Designing an antibody against a DUF2442 domain protein

The target is a DUF2442 domain-containing protein from Bacillota.

Target sequence: MAKISYVATCADPEGGTLGTLLDIHFHNGQVLLLSLKSKQDDPDFLRLYRNGKLSFPETDGEGIYWRDGPRLSLSEVMEMARET

Starting antibody Fv, with heavy and light chains each numbered sequentially: VH: QVQLVQSGAEVKKPGSSVKVSCKASGGTFSNLAISWVRQAPGQGLEWMGWINAKYDVTNYAQKFQGRVIITADESSNTAYMELNSLKSEDTAVYYCAKYTIKIRTLDLNSELEMKVIWGQGTMVTVSS VL: DIVLTQTPLSLPVSLGDQASISCRSSQSLLELGQSHNLHWYLQKPGQSPKLLIYKVSNRASGVPDRFSGSGSGTDFTLKISRVEAEDLGVYFCSQLLSNGIQTFGAGTKLELK

Backbone model:
Amino acid sequence: MAKISYVATCADPEGGTLGTLLDIHFHNGQVLLLSLKSKQDDPDFLRLYRNGKLSFPETDGEGIYWRDGPRLSLSEVMEMARET
Amino acid sequence: QVQLVQSGAEVKKPGSSVKVSCKASGGTFSNLAISWVRQAPGQGLEWMGWINAKYDVTNYAQKFQGRVIITADESSNTAYMELNSLKSEDTAVYYCAKYTIKIRTLDLNSELEMKVIWGQGTMVTVSS
Amino acid sequence: DIVLTQTPLSLPVSLGDQASISCRSSQSLLELGQSHNLHWYLQKPGQSPKLLIYKVSNRASGVPDRFSGSGSGTDFTLKISRVEAEDLGVYFCSQLLSNGIQTFGAGTKLELK
Repeated sequence: MAKISYVATCADPEGGTLGTLLDIHFHNGQVLLLSLKSKQDDPDFLRLYRNGKLSFPETDGEGIYWRDGPRLSLSEVMEMARET
Repeated sequence: QVQLVQSGAEVKKPGSSVKVSCKASGGTFSNLAISWVRQAPGQGLEWMGWINAKYDVTNYAQKFQGRVIITADESSNTAYMELNSLKSEDTAVYYCAKYTIKIRTLDLNSELEMKVIWGQGTMVTVSS
Repeated sequence: DIVLTQTPLSLPVSLGDQASISCRSSQSLLELGQSHNLHWYLQKPGQSPKLLIYKVSNRASGVPDRFSGSGSGTDFTLKISRVEAEDLGVYFCSQLLSNGIQTFGAGTKLELK
């Protein structure tokens, strides 16, 4: 199972209400750009968006999280990627 | 292709206000998100603020907080930037800009193409 | 807040020269989760800015291959392998965050000697 090496954000002004892509880099060299459109009605993600913190995701290698905020597991990331 | 067309040049007196429009036309988009950037004569680019019209969320540069109001009208695909209490230092070209992203993902690998569409600019001259 | 510092502010060249422009971030973009959100613009006199390079190293549509970008962390570079007259103007590095916040470098004027 590939682990996340690091995560960053890209602006996505056309790609949904949160305007954000996760730029996910795996240790095996894969790069996945993941739309947060599926989270556009999630109150935790809307709060991150409104307070400017959505751009600062972190990773522990097995998920993506925001300080004092929501977490996306690796399985959730993969499920979100298949939906696109 | 989306195009951004801005309102015409304005000459203003100190202490007054200006409201610049930015109409997005052509193409289809689900959200009107517009950034505002100005450039004083001979100077660099200065970000002023941004609006996401769907969520009615604005972010302003600290320098302009309290003087700038950015609004949008989704029905006409038009954004507005109003700058109050004008000073001679506010003489500049005011731009709106919109970023466009295309993504292709194959086998959990993604490629991204970014484009930026700028309005033609609106000259605002503040003189007594 | 991120400050982008460009050097040099003025770069006199002869046509056909190589040119190199630096952009330094006050904080590591990698530590801020922003390692790929650094872009370059060219503004010719009397025109709106034009996107040249996005996400550090990707050429925008229609940009000739004599332009290249590189860098990571705090240090980013734009190179022009053979300057042509159409390349003259002011180059800006920029960062764009997902919430629409932008930062610009002060610009580098590429001009004839």

Nothing here has been tested at the bench, so every structure and every effect on binding is a computed prediction.

The first variant replaces L with K at heavy position 112, in CDR-H3. Taken alone, it is predicted to bind less tightly than the starting design. Both side chains lie against target L33, but heavy N109 loses its contact with target Q30. Lysine probably makes a poorer neighbor for leucine because its hydrocarbon stem ends in a charge that needs water or a partner.

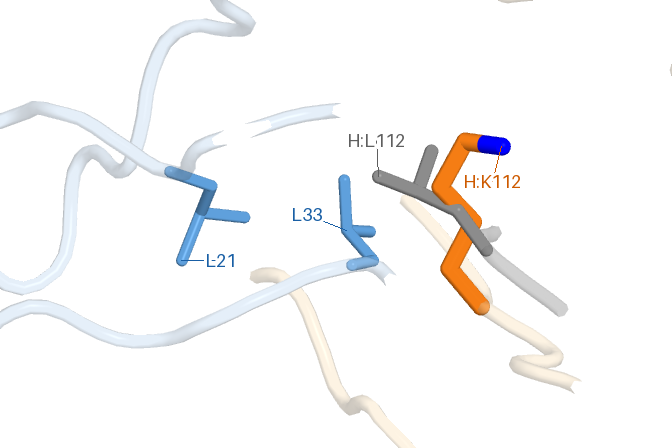
The replacement L to K at heavy position 112, with the old side chain gray, the new one orange, and target L21 and L33 blue. These views use one predicted model apiece and draw its polar contacts as dashes; the text counts only contacts that most of the models share.

With S changed to L at heavy position 110, the hold on the target is expected to loosen greatly. This CDR-H3 serine pairs backbone to backbone with target V31, rests against L32 and L33, and hydrogen-bonds to the L33 backbone. The leucine variant cannot be placed on the target with confidence, so its contacts are unknown. A likely inference is that such a close approach leaves little room for a larger side chain.

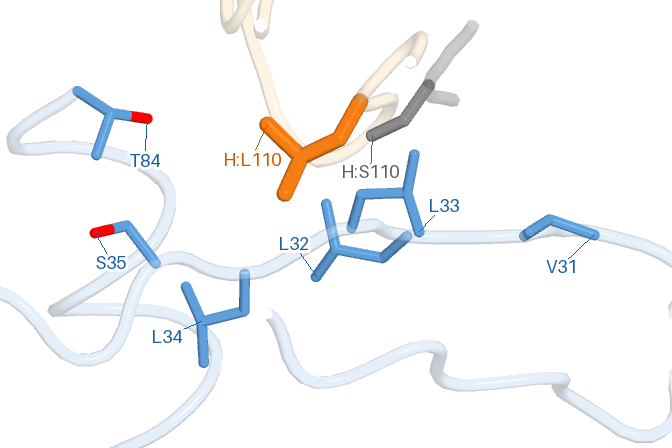
The replacement S to L at heavy position 110, overlaid on the starting pose beside target V31, L32, L33 and L34.

Replacing S with N at light position 98, in CDR-L3, gives essentially no change in computed affinity. Serine hydrogen-bonds to target T20 and S55 and packs against T20, whereas asparagine bonds to T9 and S55. CDR-L1 gains backbone bonds to T9 while CDR-H2 gives up contacts with target L46 and Y49. The exchanges appear to cancel, and the starting design is kept.

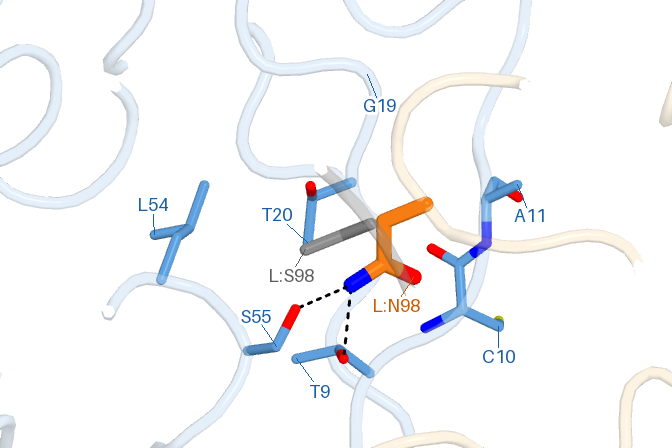
The replacement S to N at light position 98, near target T9, T20 and S55.

In the variant with Q to M at light position 34, predicted binding is diminished. The glutamine, in CDR-L1, hydrogen-bonds to target T9 and the backbone of S55, while methionine only grazes A8 and F56. Some CDR-H2 packing also disappears. Methionine has a similar reach but lacks the amide, so it seems to surrender polar contacts without finding useful packing in return.

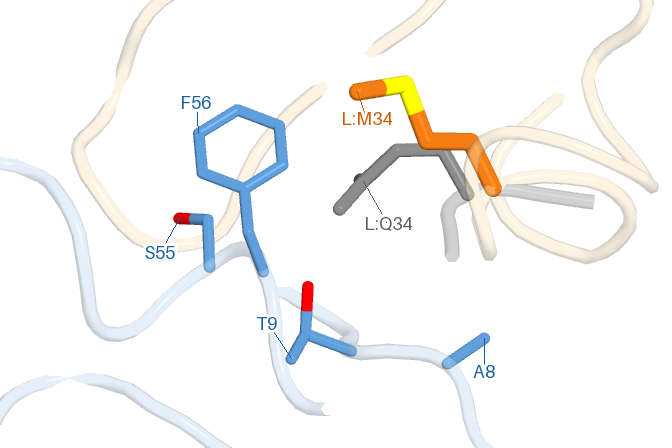
The replacement Q to M at light position 34, near target A8, T9, S55 and F56.

Changing Y to P at heavy position 99, in CDR-H3, seems neutral for modelled binding. Proline packs against target P13 as tyrosine does, which suggests that a small nonpolar ring can serve in place of an aromatic one. Elsewhere, new backbone bonds to target T9 accompany lost contacts with Y49, R50 and S55. Tyrosine stays.

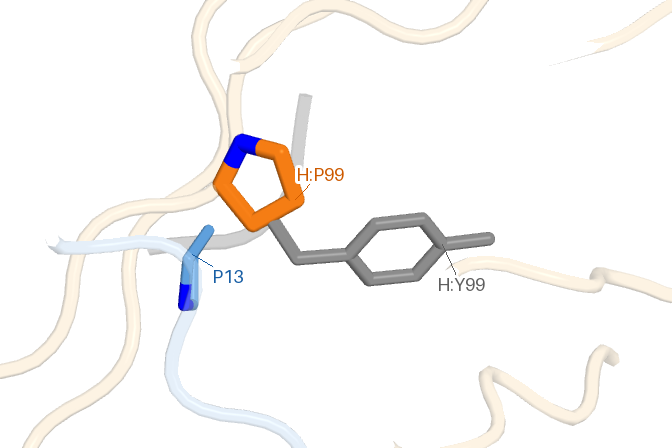
The replacement Y to P at heavy position 99, beside target P13.

Taken alone, S to G at light position 35 is predicted to bind about as tightly as the best design so far. This CDR-L1 serine only brushes target Y6 and A8, and glycine brushes A8. The side chain apparently contributes little in this pose, and the loss of a backbone bond between heavy Y55 and target R50 has no evident cost. The replacement is not adopted.

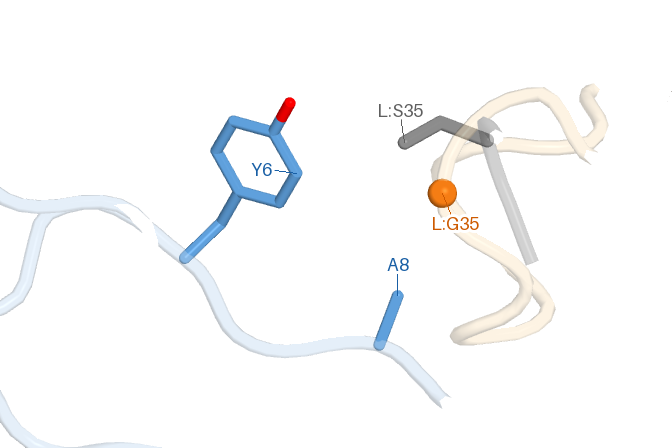
The replacement S to G at light position 35, near target Y6 and A8.

Provided S is changed to L at light position 98, the hold on the target is expected to tighten. Leucine gives up the serine's hydrogen bonds and packs against target A11 and T20. The heavy chain also shifts, losing bonds to target Y49 and R50 but gaining them at E14 and G15. Since polar asparagine brought no benefit here, the methyl groups of alanine and threonine may be better served by a nonpolar partner. This variant becomes the best design so far.

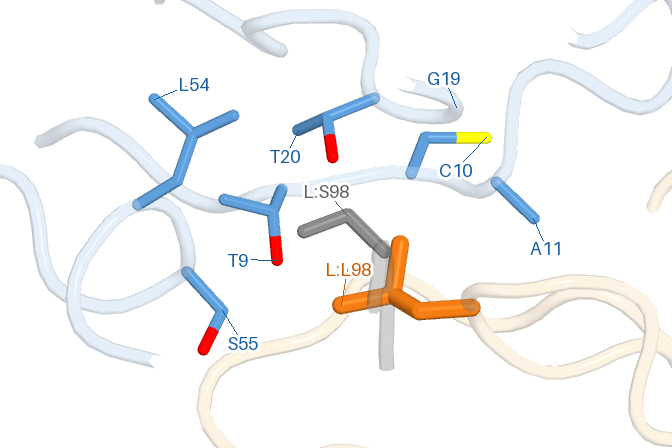
The replacement S to L at light position 98, near target T9, A11, T20 and S55.

Replacing L with K at heavy position 108, in CDR-H3, brings a loss in computed affinity. Leucine packs against target F26, Q30 and M78 and pairs with the backbone of L32. Lysine keeps only the M78 contact, and heavy-chain bonds to target E14 and G15 are lost, although one forms to P13. The largely hydrophobic patch around F26 and M78 probably suits a branched, uncharged side chain better.

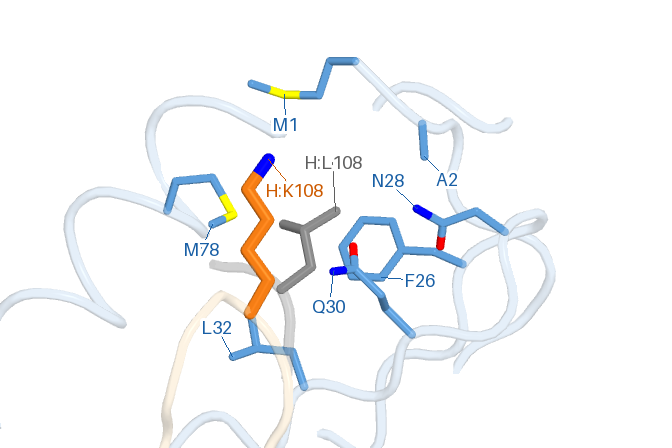
The replacement L to K at heavy position 108, near target F26, Q30, L32 and M78.

With T to V at heavy position 105, also in CDR-H3, predicted binding is reduced. The two residues have nearly the same shape, and both rest on target L32. The backbone bond from heavy I101 to target E14 disappears, but the local contacts do not explain why exchanging a hydroxyl for a methyl group should matter.

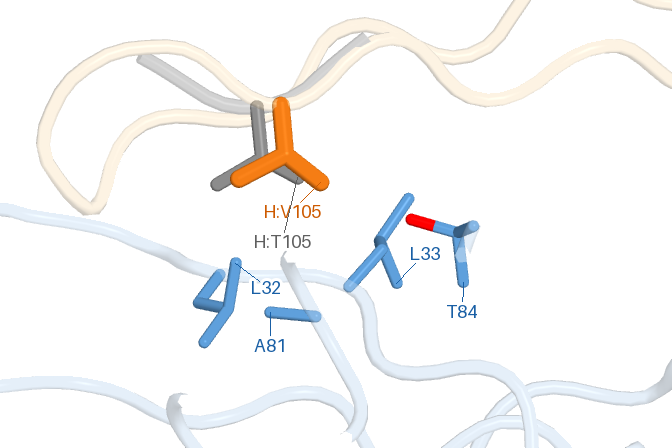
The replacement T to V at heavy position 105, near target L32, L33 and A81.

Changing S to H at heavy position 110 seems to hurt modelled binding. Histidine keeps the packing on target L32 and L33 and the bond to the L33 backbone, but loses the backbone pairing with V31. Other CDR-H3 contacts with target L21 and Q30 go too. Histidine is less disruptive than leucine, yet both results suggest that a small residue lets the loop lie closest to this strand.

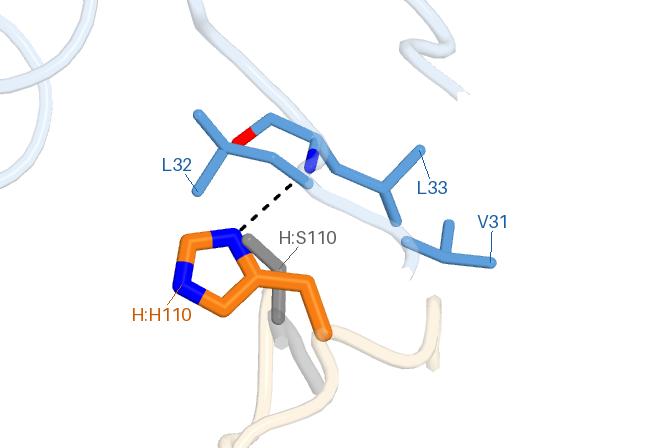
The replacement S to H at heavy position 110, beside target V31, L32 and L33.

Taken alone, Y to D at heavy position 55 is predicted to bind less tightly than the best design so far. The CDR-H2 tyrosine lies against target L18, L46 and Y49, whereas aspartate touches only T17. Backbone bonds gained elsewhere do not make up the difference. A short, charged side chain presumably cannot cover the hydrophobic surface that the aromatic ring spans.

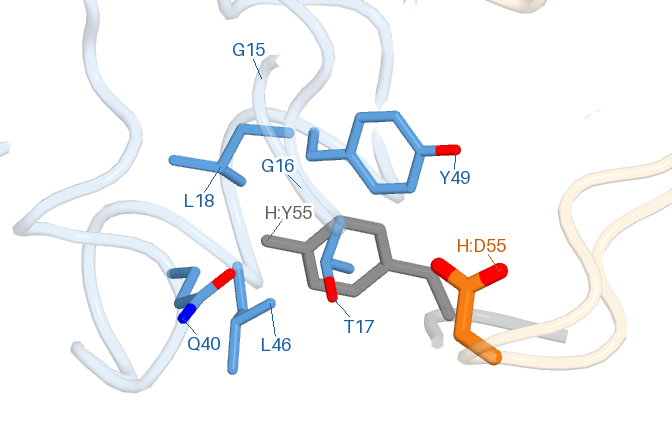
The replacement Y to D at heavy position 55, near target T17, L18, L46 and Y49.

When N becomes D at heavy position 52, in CDR-H2, the hold on the target is expected to strengthen. Both residues pack on target G15, but the hydrogen bond moves from the backbone of G15 to that of G16. Heavy N31, K54 and Y55 also gain contacts with these glycines, while the light chain loses bonds to target T9 and Y49. Glycine leaves its backbone exposed, and a carboxylate is a good acceptor for backbone NH groups, which may help seat the heavy chain. The replacement joins light L98 in the best design so far.

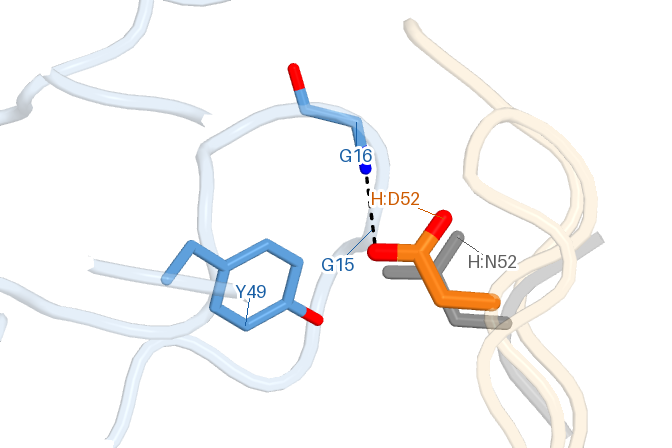
The replacement N to D at heavy position 52, near target G15, G16 and Y49.

Replacing I with T at heavy position 101, in CDR-H3, leaves computed affinity about the same. Isoleucine packs against target P13, E14 and L21, while threonine hydrogen-bonds to D12 and E14. At this border between acidic and nonpolar residues, polar bonds appear to be a fair exchange for packing. Isoleucine is retained.

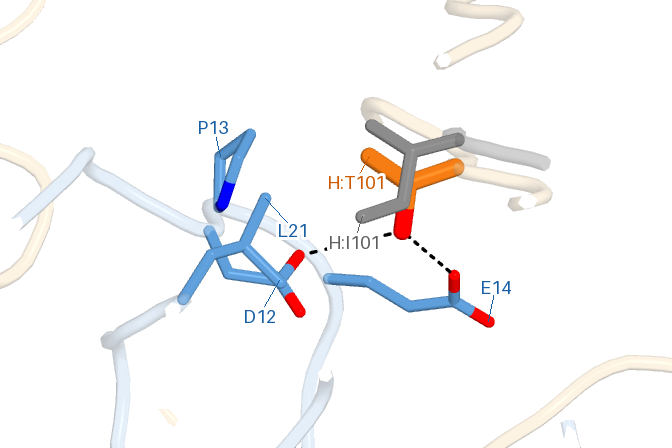
The replacement I to T at heavy position 101, near target D12, P13, E14 and L21.

With Y to D at heavy position 55, now alongside heavy D52, predicted binding is diminished. In this setting tyrosine packs against target G16, L18, Q40, L46 and Y49 and bonds to the backbones of G16 and Q40. Aspartate reaches only G16 and the backbone of T17, and the salt bridge between heavy K54 and target D41 breaks. The same result in both backgrounds supports the value of a large ring here.

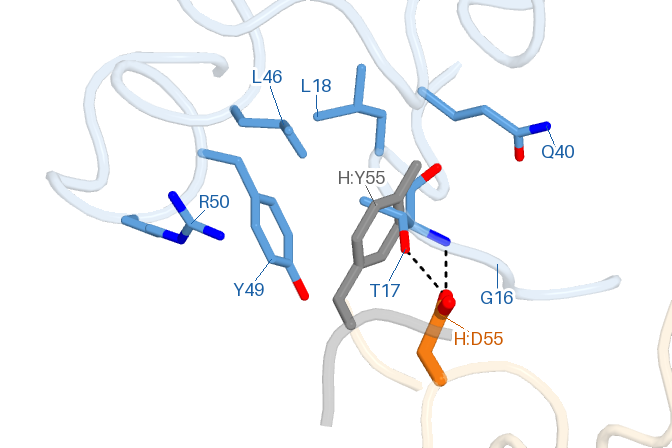
The replacement Y to D at heavy position 55, near target G16, T17, L18, Q40, L46 and Y49.

Changing A to G at heavy position 33, in CDR-H1, seems to help modelled binding. Alanine makes only glancing contact with target P13, E14 and G15, whereas glycine forms a backbone-to-backbone hydrogen bond with E14. Heavy W50 now packs on target P13 and bonds to its backbone, and heavy D52 bonds to target Y49. Removing the methyl group probably gives the loops the room or flexibility to meet more closely. The replacement is carried forward in the best design so far.

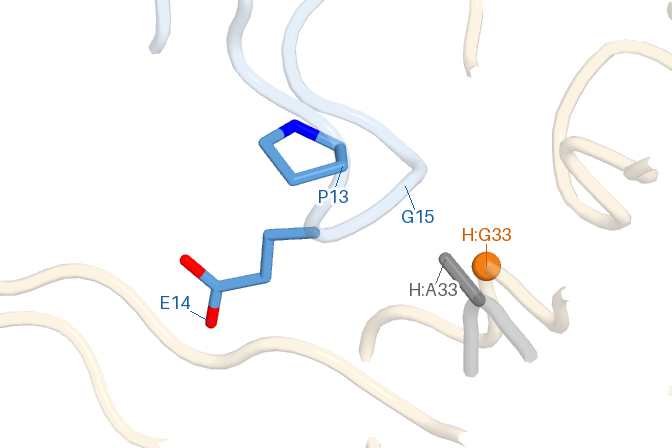
The replacement A to G at heavy position 33, beside target P13, E14 and G15.

Taken alone, Y to E at heavy position 99 is predicted to bind less tightly than the best design so far. Glutamate still packs on target P13, and heavy N31 even gains a bond to target G15, so the contacts do not account for the loss. Because proline was tolerated here, charge is a plausible cause, as P13 sits between the acidic D12 and E14.

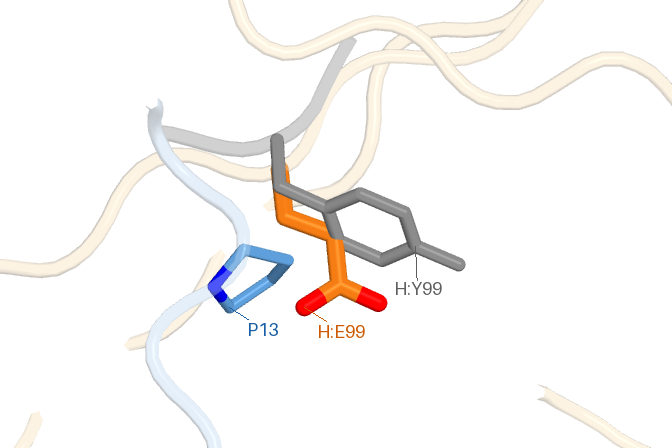
The replacement Y to E at heavy position 99, beside target P13.

With N changed to R at light position 37, in CDR-L1, the hold on the target is expected to loosen. Asparagine packs on target C10, and arginine touches both C10 and A11. The extra contact evidently does not pay, perhaps because a bulky, charged group finds no partner on these small, uncharged residues.

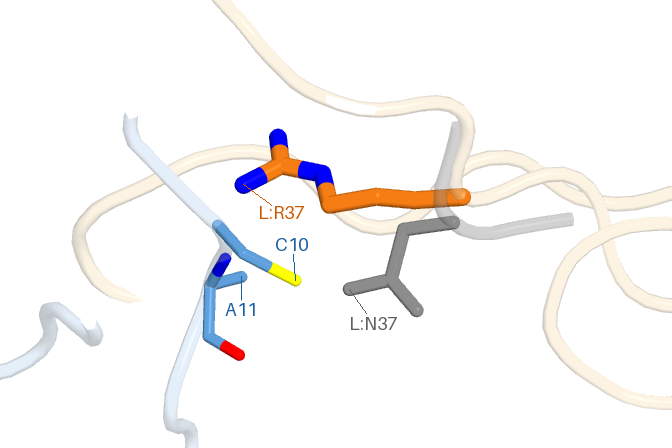
The replacement N to R at light position 37, beside target C10 and A11.

Replacing N with G at heavy position 109, in CDR-H3, produces no clear change in computed affinity. Asparagine only skims target Q30 and V31, and glycine skims V31. Heavy T105 gains a bond to the backbone of target A81, while heavy L108 loses its packing on target Q30 and M78. The side chain seems dispensable, but removing it offers no advantage, so asparagine stays.

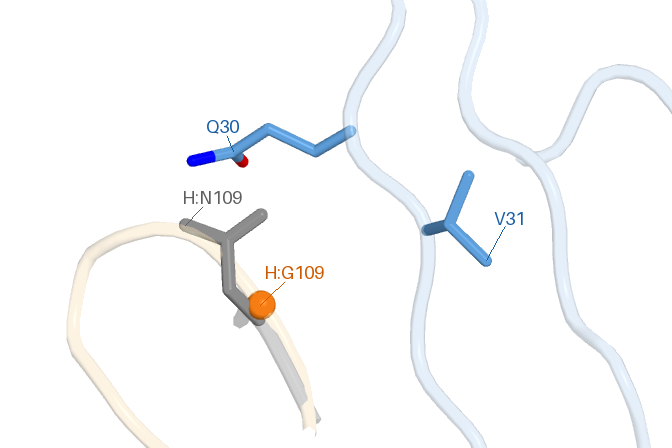
The replacement N to G at heavy position 109, near target Q30 and V31.

The best design overall carries S to L at light position 98, N to D at heavy position 52, and A to G at heavy position 33. It is predicted to bind far better than the starting design, and its interface is modelled with confidence.

Final design: VH: QVQLVQSGAEVKKPGSSVKVSCKASGGTFSNLGISWVRQAPGQGLEWMGWIDAKYDVTNYAQKFQGRVIITADESSNTAYMELNSLKSEDTAVYYCAKYTIKIRTLDLNSELEMKVIWGQGTMVTVSS VL: DIVLTQTPLSLPVSLGDQASISCRSSQSLLELGQSHNLHWYLQKPGQSPKLLIYKVSNRASGVPDRFSGSGSGTDFTLKISRVEAEDLGVYFCSQLLLNGIQTFGAGTKLELK

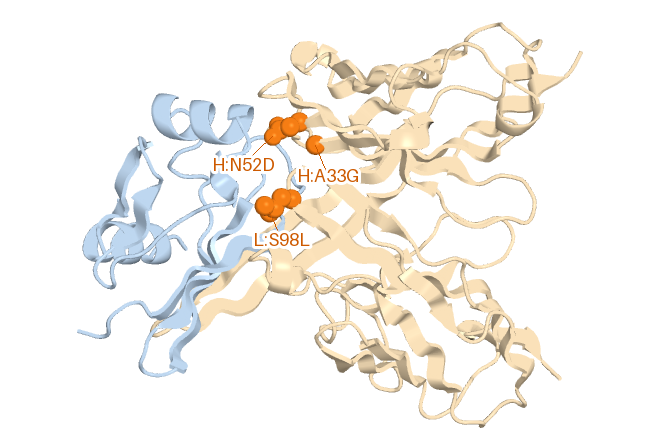
The whole final complex, with the target pale blue, the binder pale orange, and side chains that differ from the start as orange spheres.

The predictions favor a binder that fits closely around the target loop from P13 to G16. Glycine at heavy 33 and aspartate at heavy 52 bond to its backbone, while heavy W50 and an uncharged ring at heavy 99 pack on P13. Beside this loop, the target surface of L18, L46 and Y49 favors a large aromatic residue at heavy 55.

Along the target strand from Q30 to L33, the predictions favor a small serine at heavy 110, threonine at heavy 105, and leucines at heavy 108 and 112. On the light chain, they favor leucine at 98 against target A11 and T20, the compact asparagine at 37, and glutamine over methionine at 34. Heavy 101 accepts either packing or hydrogen bonding, and heavy 109 and light 35 tolerate glycine. The main things to avoid, by these predictions, are bulk at heavy 110 and charged replacements at heavy 55, 99, 108 and 112 or light 37.